Antibody Fv substitutions at a helix-and-loop site on bacterial cytidine deaminase

A loop phenylalanine, set beside a helix and just past three glutamates, marks the site studied here on a bacterial cytidine deaminase. All structures and outcomes described are computed predictions, not measurements.

Target sequence: MKALNIQIAIKIYEYEELSAADRELIDAACQATHRSYAPYSHFSVGAAARLSDNTIVTGTNQENAAYPSGLCAERTTLFYANSQYPGQAVETLAIAARNECGEFLEEPIPPCGACRQVMLETEKRFKRPMRVLLFGKTGIYELGSVGALLPLSFDASSML

Starting antibody Fv: VH: QVQLVQSGPEVKKPGTSMKISCKASGFTSTFYAIQWVRQARGQRLEWIGWIDYQWGLTNYAQKFQERVTITRDMSTSTAYMELSSLRSEDTAVYYCAARINRRELKEYWGQGTLVTVSS VL: DIQMTQSPSSLSASVGDRVTITCRASQSVLNALNWYQQKPGRAPKLLIYAASKLLSGVPSRFSGSGSGTDFTLTISSLQPEDFATYYCQQRLNGYGTFGQGTKLEIK

Computed backbone of the complex, before any changes:
Amino acid sequence: MKALNIQIAIKIYEYEELSAADRELIDAACQATHRSYAPYSHFSVGAAARLSDNTIVTGTNQENAAYPSGLCAERTTLFYANSQYPGQAVETLAIAARNECGEFLEEPIPPCGACRQVMLETEKRFKRPMRVLLFGKTGIYELGSVGALLPLSFDASSML
Amino acid sequence: QVQLVQSGPEVKKPGTSMKISCKASGFTSTFYAIQWVRQARGQRLEWIGWIDYQWGLTNYAQKFQERVTITRDMSTSTAYMELSSLRSEDTAVYYCAARINRRELKEYWGQGTLVTVSS
Amino acid sequence: DIQMTQSPSSLSASVGDRVTITCRASQSVLNALNWYQQKPGRAPKLLIYAASKLLSGVPSRFSGSGSGTDFTLTISSLQPEDFATYYCQQRLNGYGTFGQGTKLEIK
Repeated sequence: MKALNIQIAIKIYEYEELSAADRELIDAACQATHRSYAPYSHFSVGAAARLSDNTIVTGTNQENAAYPSGLCAERTTLFYANSQYPGQAVETLAIAARNECGEFLEEPIPPCGACRQVMLETEKRFKRPMRVLLFGKTGIYELGSVGALLPLSFDASSML
Repeated sequence: QVQLVQSGPEVKKPGTSMKISCKASGFTSTFYAIQWVRQARGQRLEWIGWIDYQWGLTNYAQKFQERVTITRDMSTSTAYMELSSLRSEDTAVYYCAARINRRELKEYWGQGTLVTVSS
Repeated sequence: DIQMTQSPSSLSASVGDRVTITCRASQSVLNALNWYQQKPGRAPKLLIYAASKLLSGVPSRFSGSGSGTDFTLTISSLQPEDFATYYCQQRLNGYGTFGQGTKLEIK
């Protein structure tokens, strides 16, 4: 029997410890939550992507009564960024959420599996890590790459 | 000590505007919201709106949407509520309240500001 | 805006009684409901949030229940200091509509 050990580093920052660039991106994600359309879950999610040319793109969750027609904030953001700026890597993605009472979360919630898979595709497309920032009032989680969210992941090499 | 201190009482004529301040002191975080609530003598509590203090984002009750503006000044730790086109039925005590939800929920209320609207 | 209706508008009860106050929302507010106590000449005091969670320092004789559209505040053994007006408040999507209030008088 052999054991495979995978170590995932998560840095946790106070809001005041963030660099100016990371604070700007977190603020953009937090502000975006107010443009969410979430009448079914009442969870308002905002995302902000910093591109390689320093452009910031935001997106929000857009729910639908026909559930499969909805789109999460991460995918809304990444699909728009890739469509509008196809030559630009996404260097950092920030995610924030407000609960059903309109309050930001104490601790971050991570992206769902479908969003992690889209984030992984985006990271692999430009062959450099995408940093992920997850906002919470008690701390901001930083992951150095999407691979930290999806160990033993499925990608194009899995299809060969 | 954590507290909210509101500006003093005002007497206003119909058709004018009023603006109440709410100064926060002793708060260790900017991640809170301030709601504004009024109560006329002998009447129910009436919610006016709120502001997300950190980012300045607001929601207003539909009744006040056209007349109310809620703002904040980060440099002075102060929130403001302005109500325009005053009428006699706007005579009430106006409260600000801050809700802090970090490890434990806490809610702090200002002392109230009496605004009287009369000719 | 979501409307909140309390019942009864007033009631009288004796020390030691079990008292219930109800609150109905015009549409579902999930569990985003607060209960407040207000004494004359004072600012309201938050007792219960998220329909059933008691604030620190609030006596355990207070409890809340319900979800969706129908909510109840219960005082299991009424004390003289519980004379007050009680308000429910819905908090869905960052709003804060109050019910009309229930005045509780001690016999």

Numbering is sequential along each chain and follows no antibody convention. That phenylalanine is target F104. Initially, heavy-chain loops cover it and the neighbouring helices, while light-chain loops meet target H42, E100 and C101. Each trial modifies the best design so far and is compared with it.

1. Heavy-chain R102H alters a CDR-H3 arginine that forms a salt bridge with target E14 and a backbone hydrogen bond with E106; light-chain N31R alters a CDR-L1 residue grazing target E100. The variant scores below the starting design, which is retained. Its pose is uncertain, but the shorter, mostly neutral histidine would probably replace the salt bridge poorly.

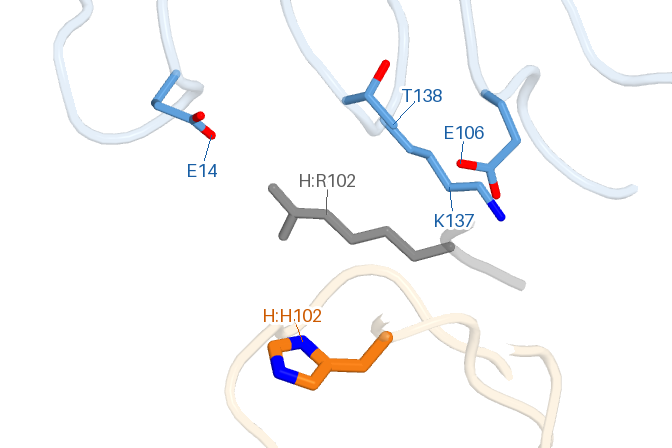
Heavy-chain R102H overlaid on the earlier pose near target E14 and E106, with the old side chain gray, the new one orange and target residues blue. Only one of the repeated predictions is pictured each time, with dashes for its possible hydrogen bonds; the text counts only contacts that most of the models share.

2. Heavy-chain F31Y, Q54V and W55I are combined. F31, in CDR-H1, packs against target Y15, F135 and K137. In CDR-H2, Q54 hydrogen-bonds to target Y15, while W55 hydrogen-bonds to target D27 and lies against D27, C30, Q31, F104 and F135. Predicted affinity is far lower, and the substitutions are dropped. No reliable pose emerges, though isoleucine plausibly lacks both the breadth and the hydrogen-bond donor that this patch favors.

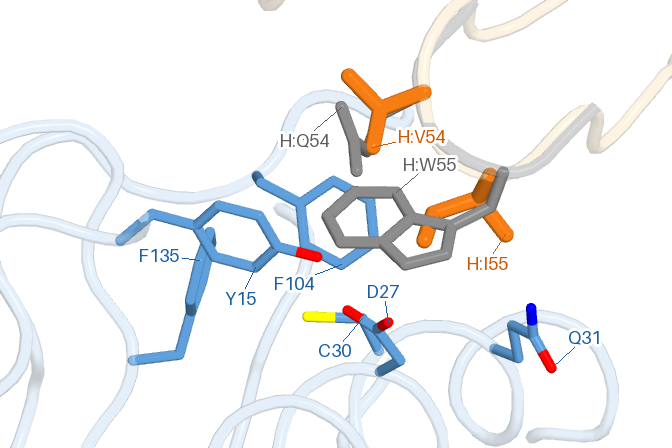
Heavy-chain W55I and Q54V overlaid on the earlier pose, with target Y15, D27, F104 and F135.

3. Heavy-chain F31Y, at the ring touching target Y15, F135 and K137, is paired with light-chain A32V, where alanine skims target E100 and C101. This design ranks higher and becomes the best so far. The tyrosine keeps target F135 and K137 but leaves Y15, and the valine rests firmly on E100 and C101, perhaps filling a gap. Heavy-chain L57 reaches target F104 and heavy-chain T58 gains a backbone hydrogen bond to target H34, while heavy-chain Q54 loses its bond. Neither substitution can be credited alone.

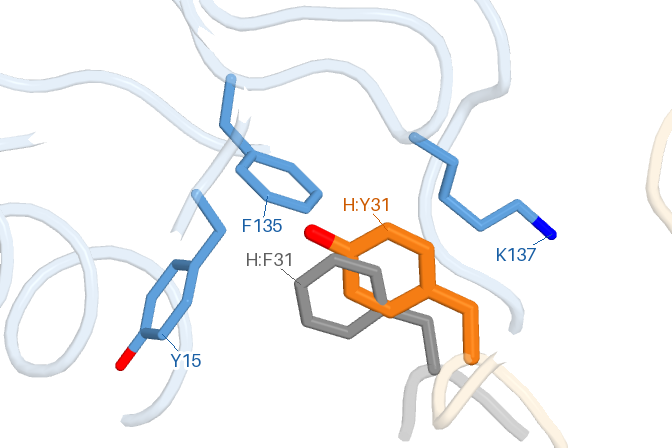
Heavy-chain F31Y with target Y15, F135 and K137.

4. Light-chain L92I and N93F fall in CDR-L3. L92 leans on target H42; N93 hydrogen-bonds to that histidine and pairs backbone to backbone with target E100. The result scores far below the best design so far and is discarded. With no dependable pose, one can only infer that branching and bulk may crowd this close backbone approach.

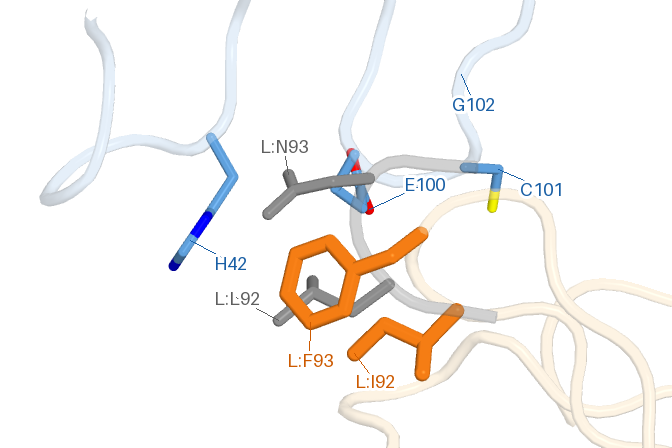
Light-chain N93F and L92I with target H42, E100, C101 and G102.

5. This trial makes heavy-chain T58F and N101H and light-chain L92A. T58 has a backbone hydrogen bond with target H34, N101 bonds to target E103 and, through a backbone interaction, K137, and L92 touches target H42. The variant ranks far lower and is not kept. Its placement is unresolved, so disturbed hydrogen bonds and lost leucine packing are both possible causes.

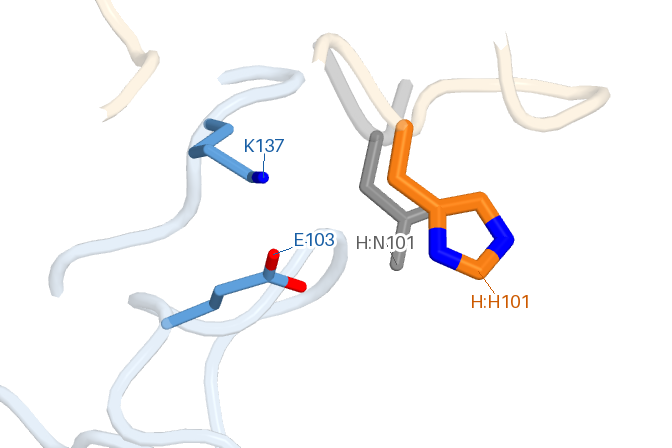
Heavy-chain N101H overlaid on the earlier pose, with target E103 and K137.

6. Heavy-chain D52E lengthens a CDR-H2 residue that just reaches target F104, and light-chain N93G removes the side chain bonded to target H42. Predicted affinity is higher, and both are carried forward. The glutamate now packs on target F104, presumably through its extra methylene. The glycine preserves the backbone bond to target E100, although the H42 bond and light-chain L30's packing disappear. The asparagine side chain thus appears dispensable here.

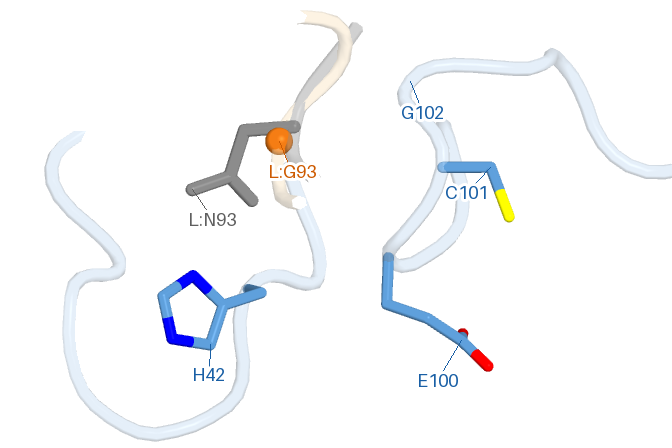
Light-chain N93G with target H42, E100, C101 and G102.

7. Heavy-chain W55T replaces the tryptophan spanning target D27 to F135, and light-chain G93L replaces the glycine paired with target E100. The design scores far below its parent, which stays. No pose is trustworthy, but the outcome fits earlier trials that shrink heavy-chain position 55 or enlarge light-chain position 93.

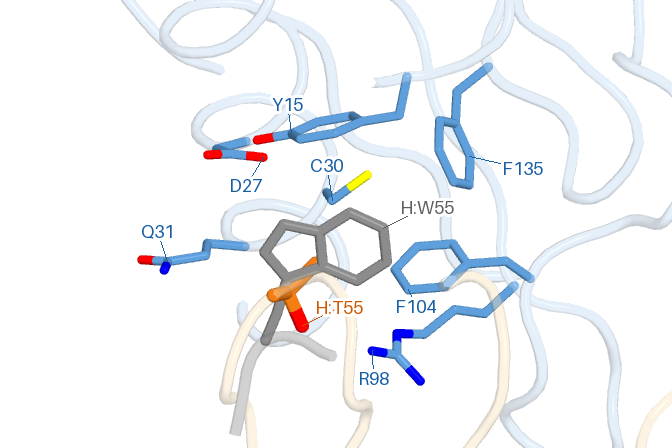
Heavy-chain W55T with target D27, C30, Q31, F104 and F135.

8. Heavy-chain L57P joins light-chain L30I and G93A. L57 sits against target H34, R98 and F104, L30 brushes target S41, H42 and E100, and G93 makes its E100 backbone bond. The combination ranks far lower and is set aside. The binding arrangement is unclear; proline could shorten the hydrophobic reach and distort CDR-H2, though either light-chain substitution may contribute.

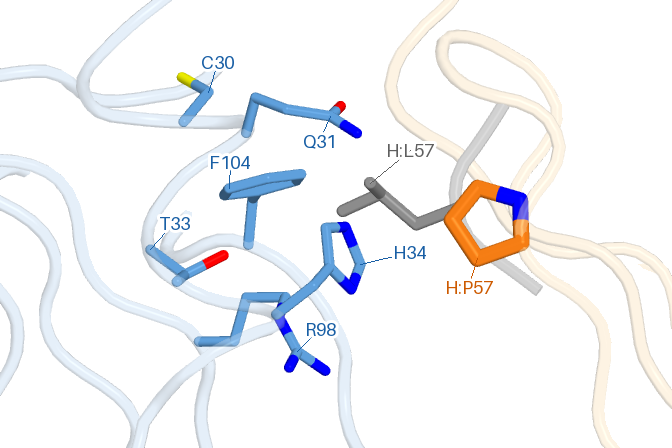
Heavy-chain L57P with target H34, R98 and F104.

9. Heavy-chain S29Y, T30R and A33S change three CDR-H1 residues with no persistent target contact. The variant scores above the best design so far and replaces it. The arginine lies along target Y15 and E16 and forms a salt bridge with E16. The tyrosine only grazes target E106 and K137, the serine makes no stable contact, and light-chain L30 regains target H42. The new charge pair is the likeliest contributor, although it is not isolated.

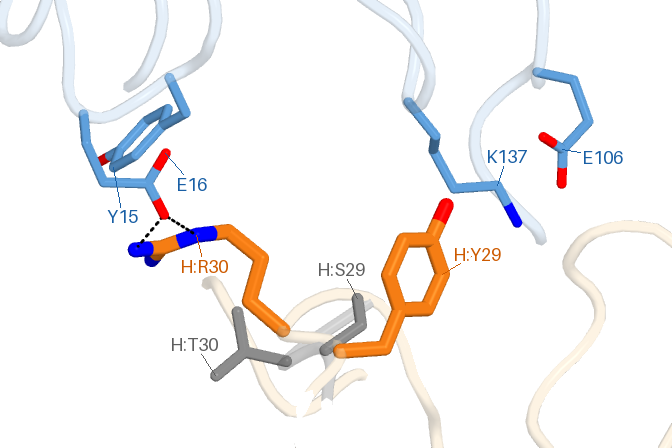
Heavy-chain T30R and S29Y with target Y15, E16, E106 and K137.

10. Heavy-chain Y31V and W55Q exchange two aromatics, the first against target F135 and K137, the second bonded to target D27 and covering F104 and F135. Predicted affinity is far lower, so both rings stay. The pose is poorly defined. Glutamine can still donate a hydrogen bond, so lost ring surface at one or both positions is a plausible cause.

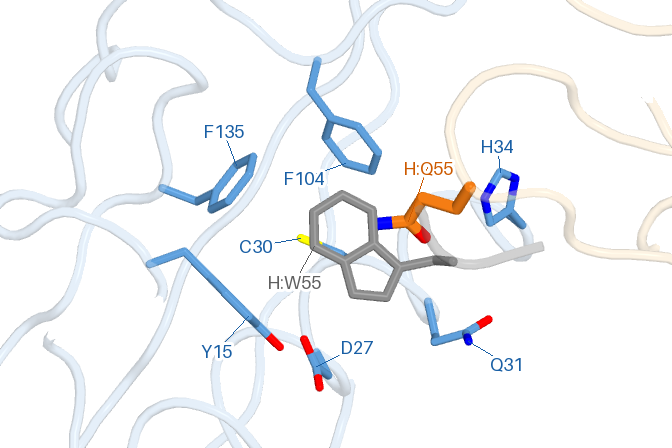
Heavy-chain W55Q with target D27, C30, Q31, F104 and F135.

11. Heavy-chain R30L, W50D and L57G remove, respectively, the arginine paired with target E16, a tryptophan on target G102, and the leucine on target H34, R98 and F104. The variant ranks lower and is dropped. The new leucine and glycine retain only glancing contacts, and the aspartate has none that persists. Backbone bonds to target H34 and C101 also vanish. Heavy-chain E52 gains a hydrogen bond to target H34, apparently too little to compensate.

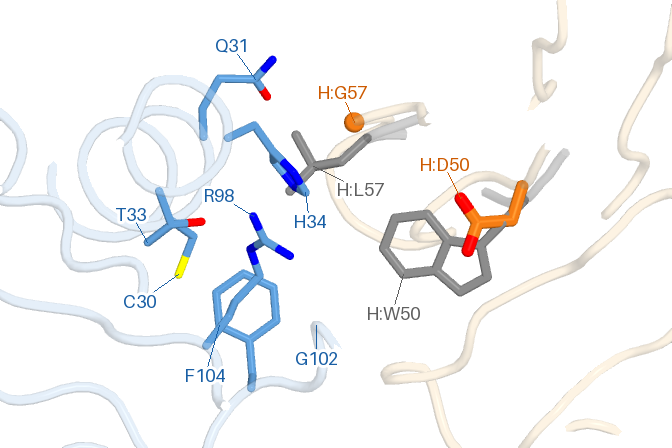
Heavy-chain L57G and W50D with target H34, R98, G102 and F104.

12. Heavy-chain R30Y and Y31F alter the arginine on target Y15 and E16 and the tyrosine on target F135 and K137. This pair scores below the best design so far and is not adopted. The new tyrosine keeps the packing and hydrogen-bonds to target E16, while the phenylalanine and heavy-chain Q54 recover contact with target Y15. Since packing is preserved, trading a salt bridge for a neutral bond may explain the decline.

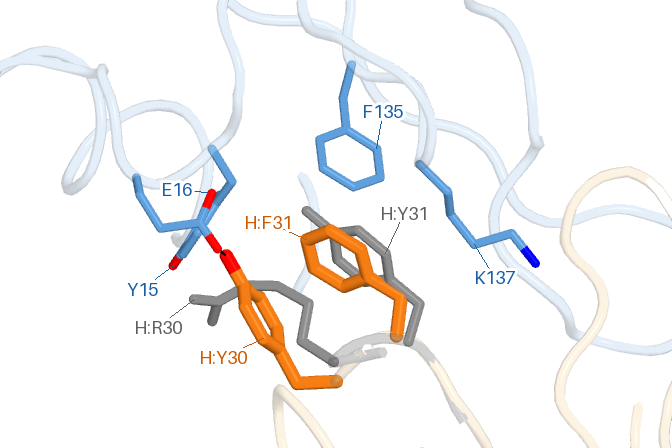
Heavy-chain Y31F and R30Y with target Y15, E16, F135 and K137.

13. Heavy-chain Y31N replaces the ring on target F135 and K137, and light-chain N31R replaces the asparagine grazing target E100. Predicted affinity is lower, and neither is retained. The new asparagine touches target K137 but not F135, the arginine finds no lasting partner, and heavy-chain R30 loses its packing on target E16. Reaching target F135 probably takes a larger side chain.

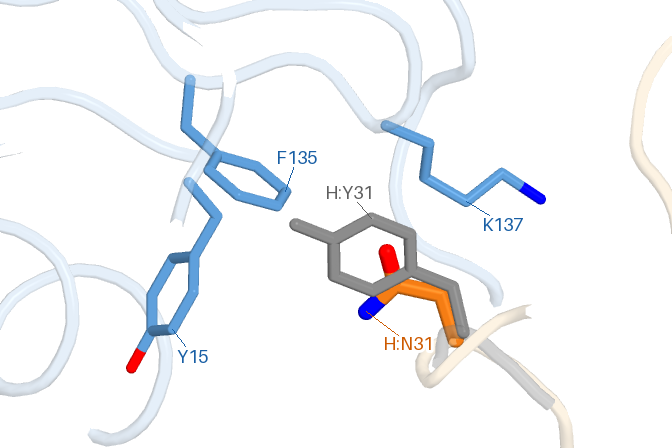
Heavy-chain Y31N with target Y15, F135 and K137.

14. Heavy-chain R102Y accompanies light-chain N31K and G94L. R102 now only skims target E106, N31 skims target E100, and G94 pairs backbone to backbone with target C101. The design ranks lower and is discarded. The tyrosine meets target T138, the lysine makes no stable contact, and the leucine packs on target R98 and G102 without the C101 bond. Added bulk may prevent that backbone pairing, outweighing new contacts elsewhere.

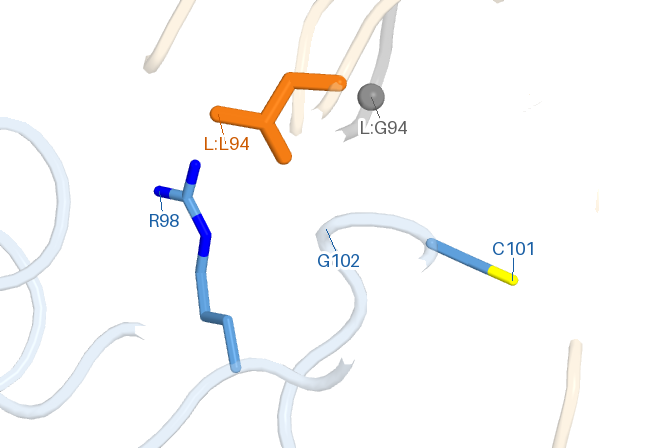
Light-chain G94L with target R98, C101 and G102.

15. Heavy-chain R30Y and R99M replace arginines that form salt bridges with target E16 and E103, respectively. The variant scores far below the best design so far, which stands. Neither new residue holds a target contact, though heavy-chain S33 gains a hydrogen bond to target E103. R30Y accompanies a smaller decline in trial 12, suggesting that the CDR-H3 charge at position 99 matters considerably.

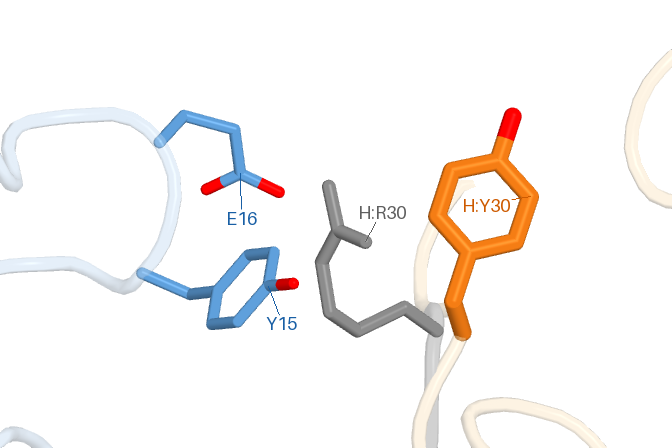
Heavy-chain R30Y with target Y15 and E16.

16. Heavy-chain E52A and light-chain L30V shorten side chains resting on target F104 and on target H42 and E100, respectively. Predicted affinity is lower, and the pair is dropped. The alanine loses contact, the valine only brushes target H42, and heavy-chain L57 shifts from target R98 to Q31. Both positions may need their length to reach the surface.

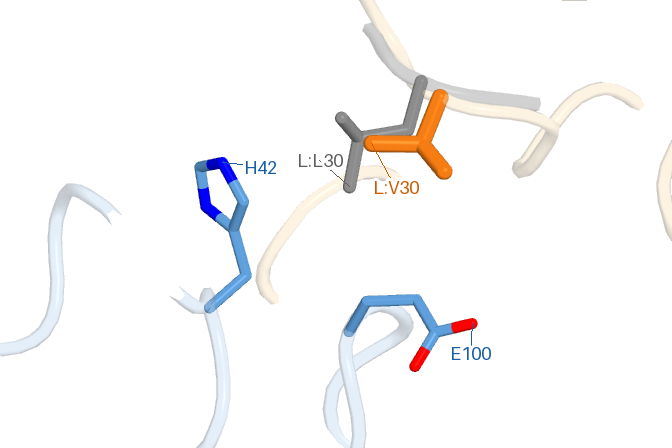
Light-chain L30V with target H42 and E100.

The best design overall comes from trial 9 and carries heavy-chain S29Y, T30R, F31Y, A33S and D52E with light-chain A32V and N93G. It ranks far higher than the starting design, with a confidently predicted interface.

Final sequences: VH: QVQLVQSGPEVKKPGTSMKISCKASGFTYRYYSIQWVRQARGQRLEWIGWIEYQWGLTNYAQKFQERVTITRDMSTSTAYMELSSLRSEDTAVYYCAARINRRELKEYWGQGTLVTVSS VL: DIQMTQSPSSLSASVGDRVTITCRASQSVLNVLNWYQQKPGRAPKLLIYAASKLLSGVPSRFSGSGSGTDFTLTISSLQPEDFATYYCQQRLGGYGTFGQGTKLEIK

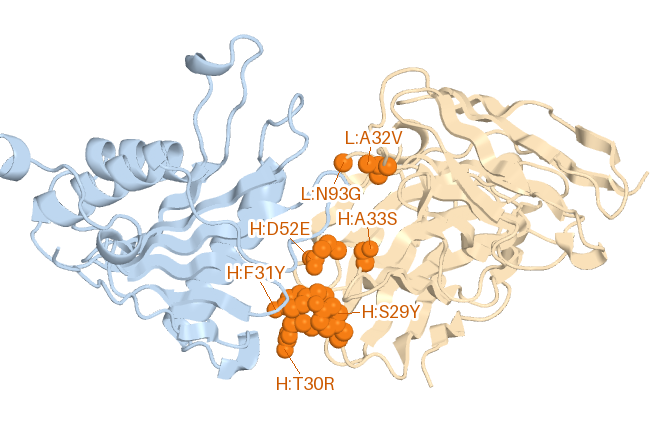
The whole final complex, with the target pale blue, the binder pale orange and side chains that differ from the start as orange spheres.

Because substitutions always come in groups, individual preferences remain inferences. The predictions favor broad coverage of target F104 and its neighbours: heavy-chain W55, which also bonds to target D27, supported by the long side chains of heavy-chain E52 and L57. They favor an aromatic at heavy-chain position 31 against target F135, arginines at heavy-chain positions 30 and 99 opposite target E16 and E103, and heavy-chain N101 as a further hydrogen-bond partner for E103.

Around target H42, E100 and C101, they favor aliphatic packing from light-chain L30, V32 and L92, with glycines at light-chain positions 93 and 94 allowing backbone pairing. They disfavor bulk at those glycines, smaller replacements for the central packing residues, and neutral replacements for the two arginines. Positive charge seems useful only where it reaches a partner, as every variant with arginine or lysine at light-chain position 31 ranks lower.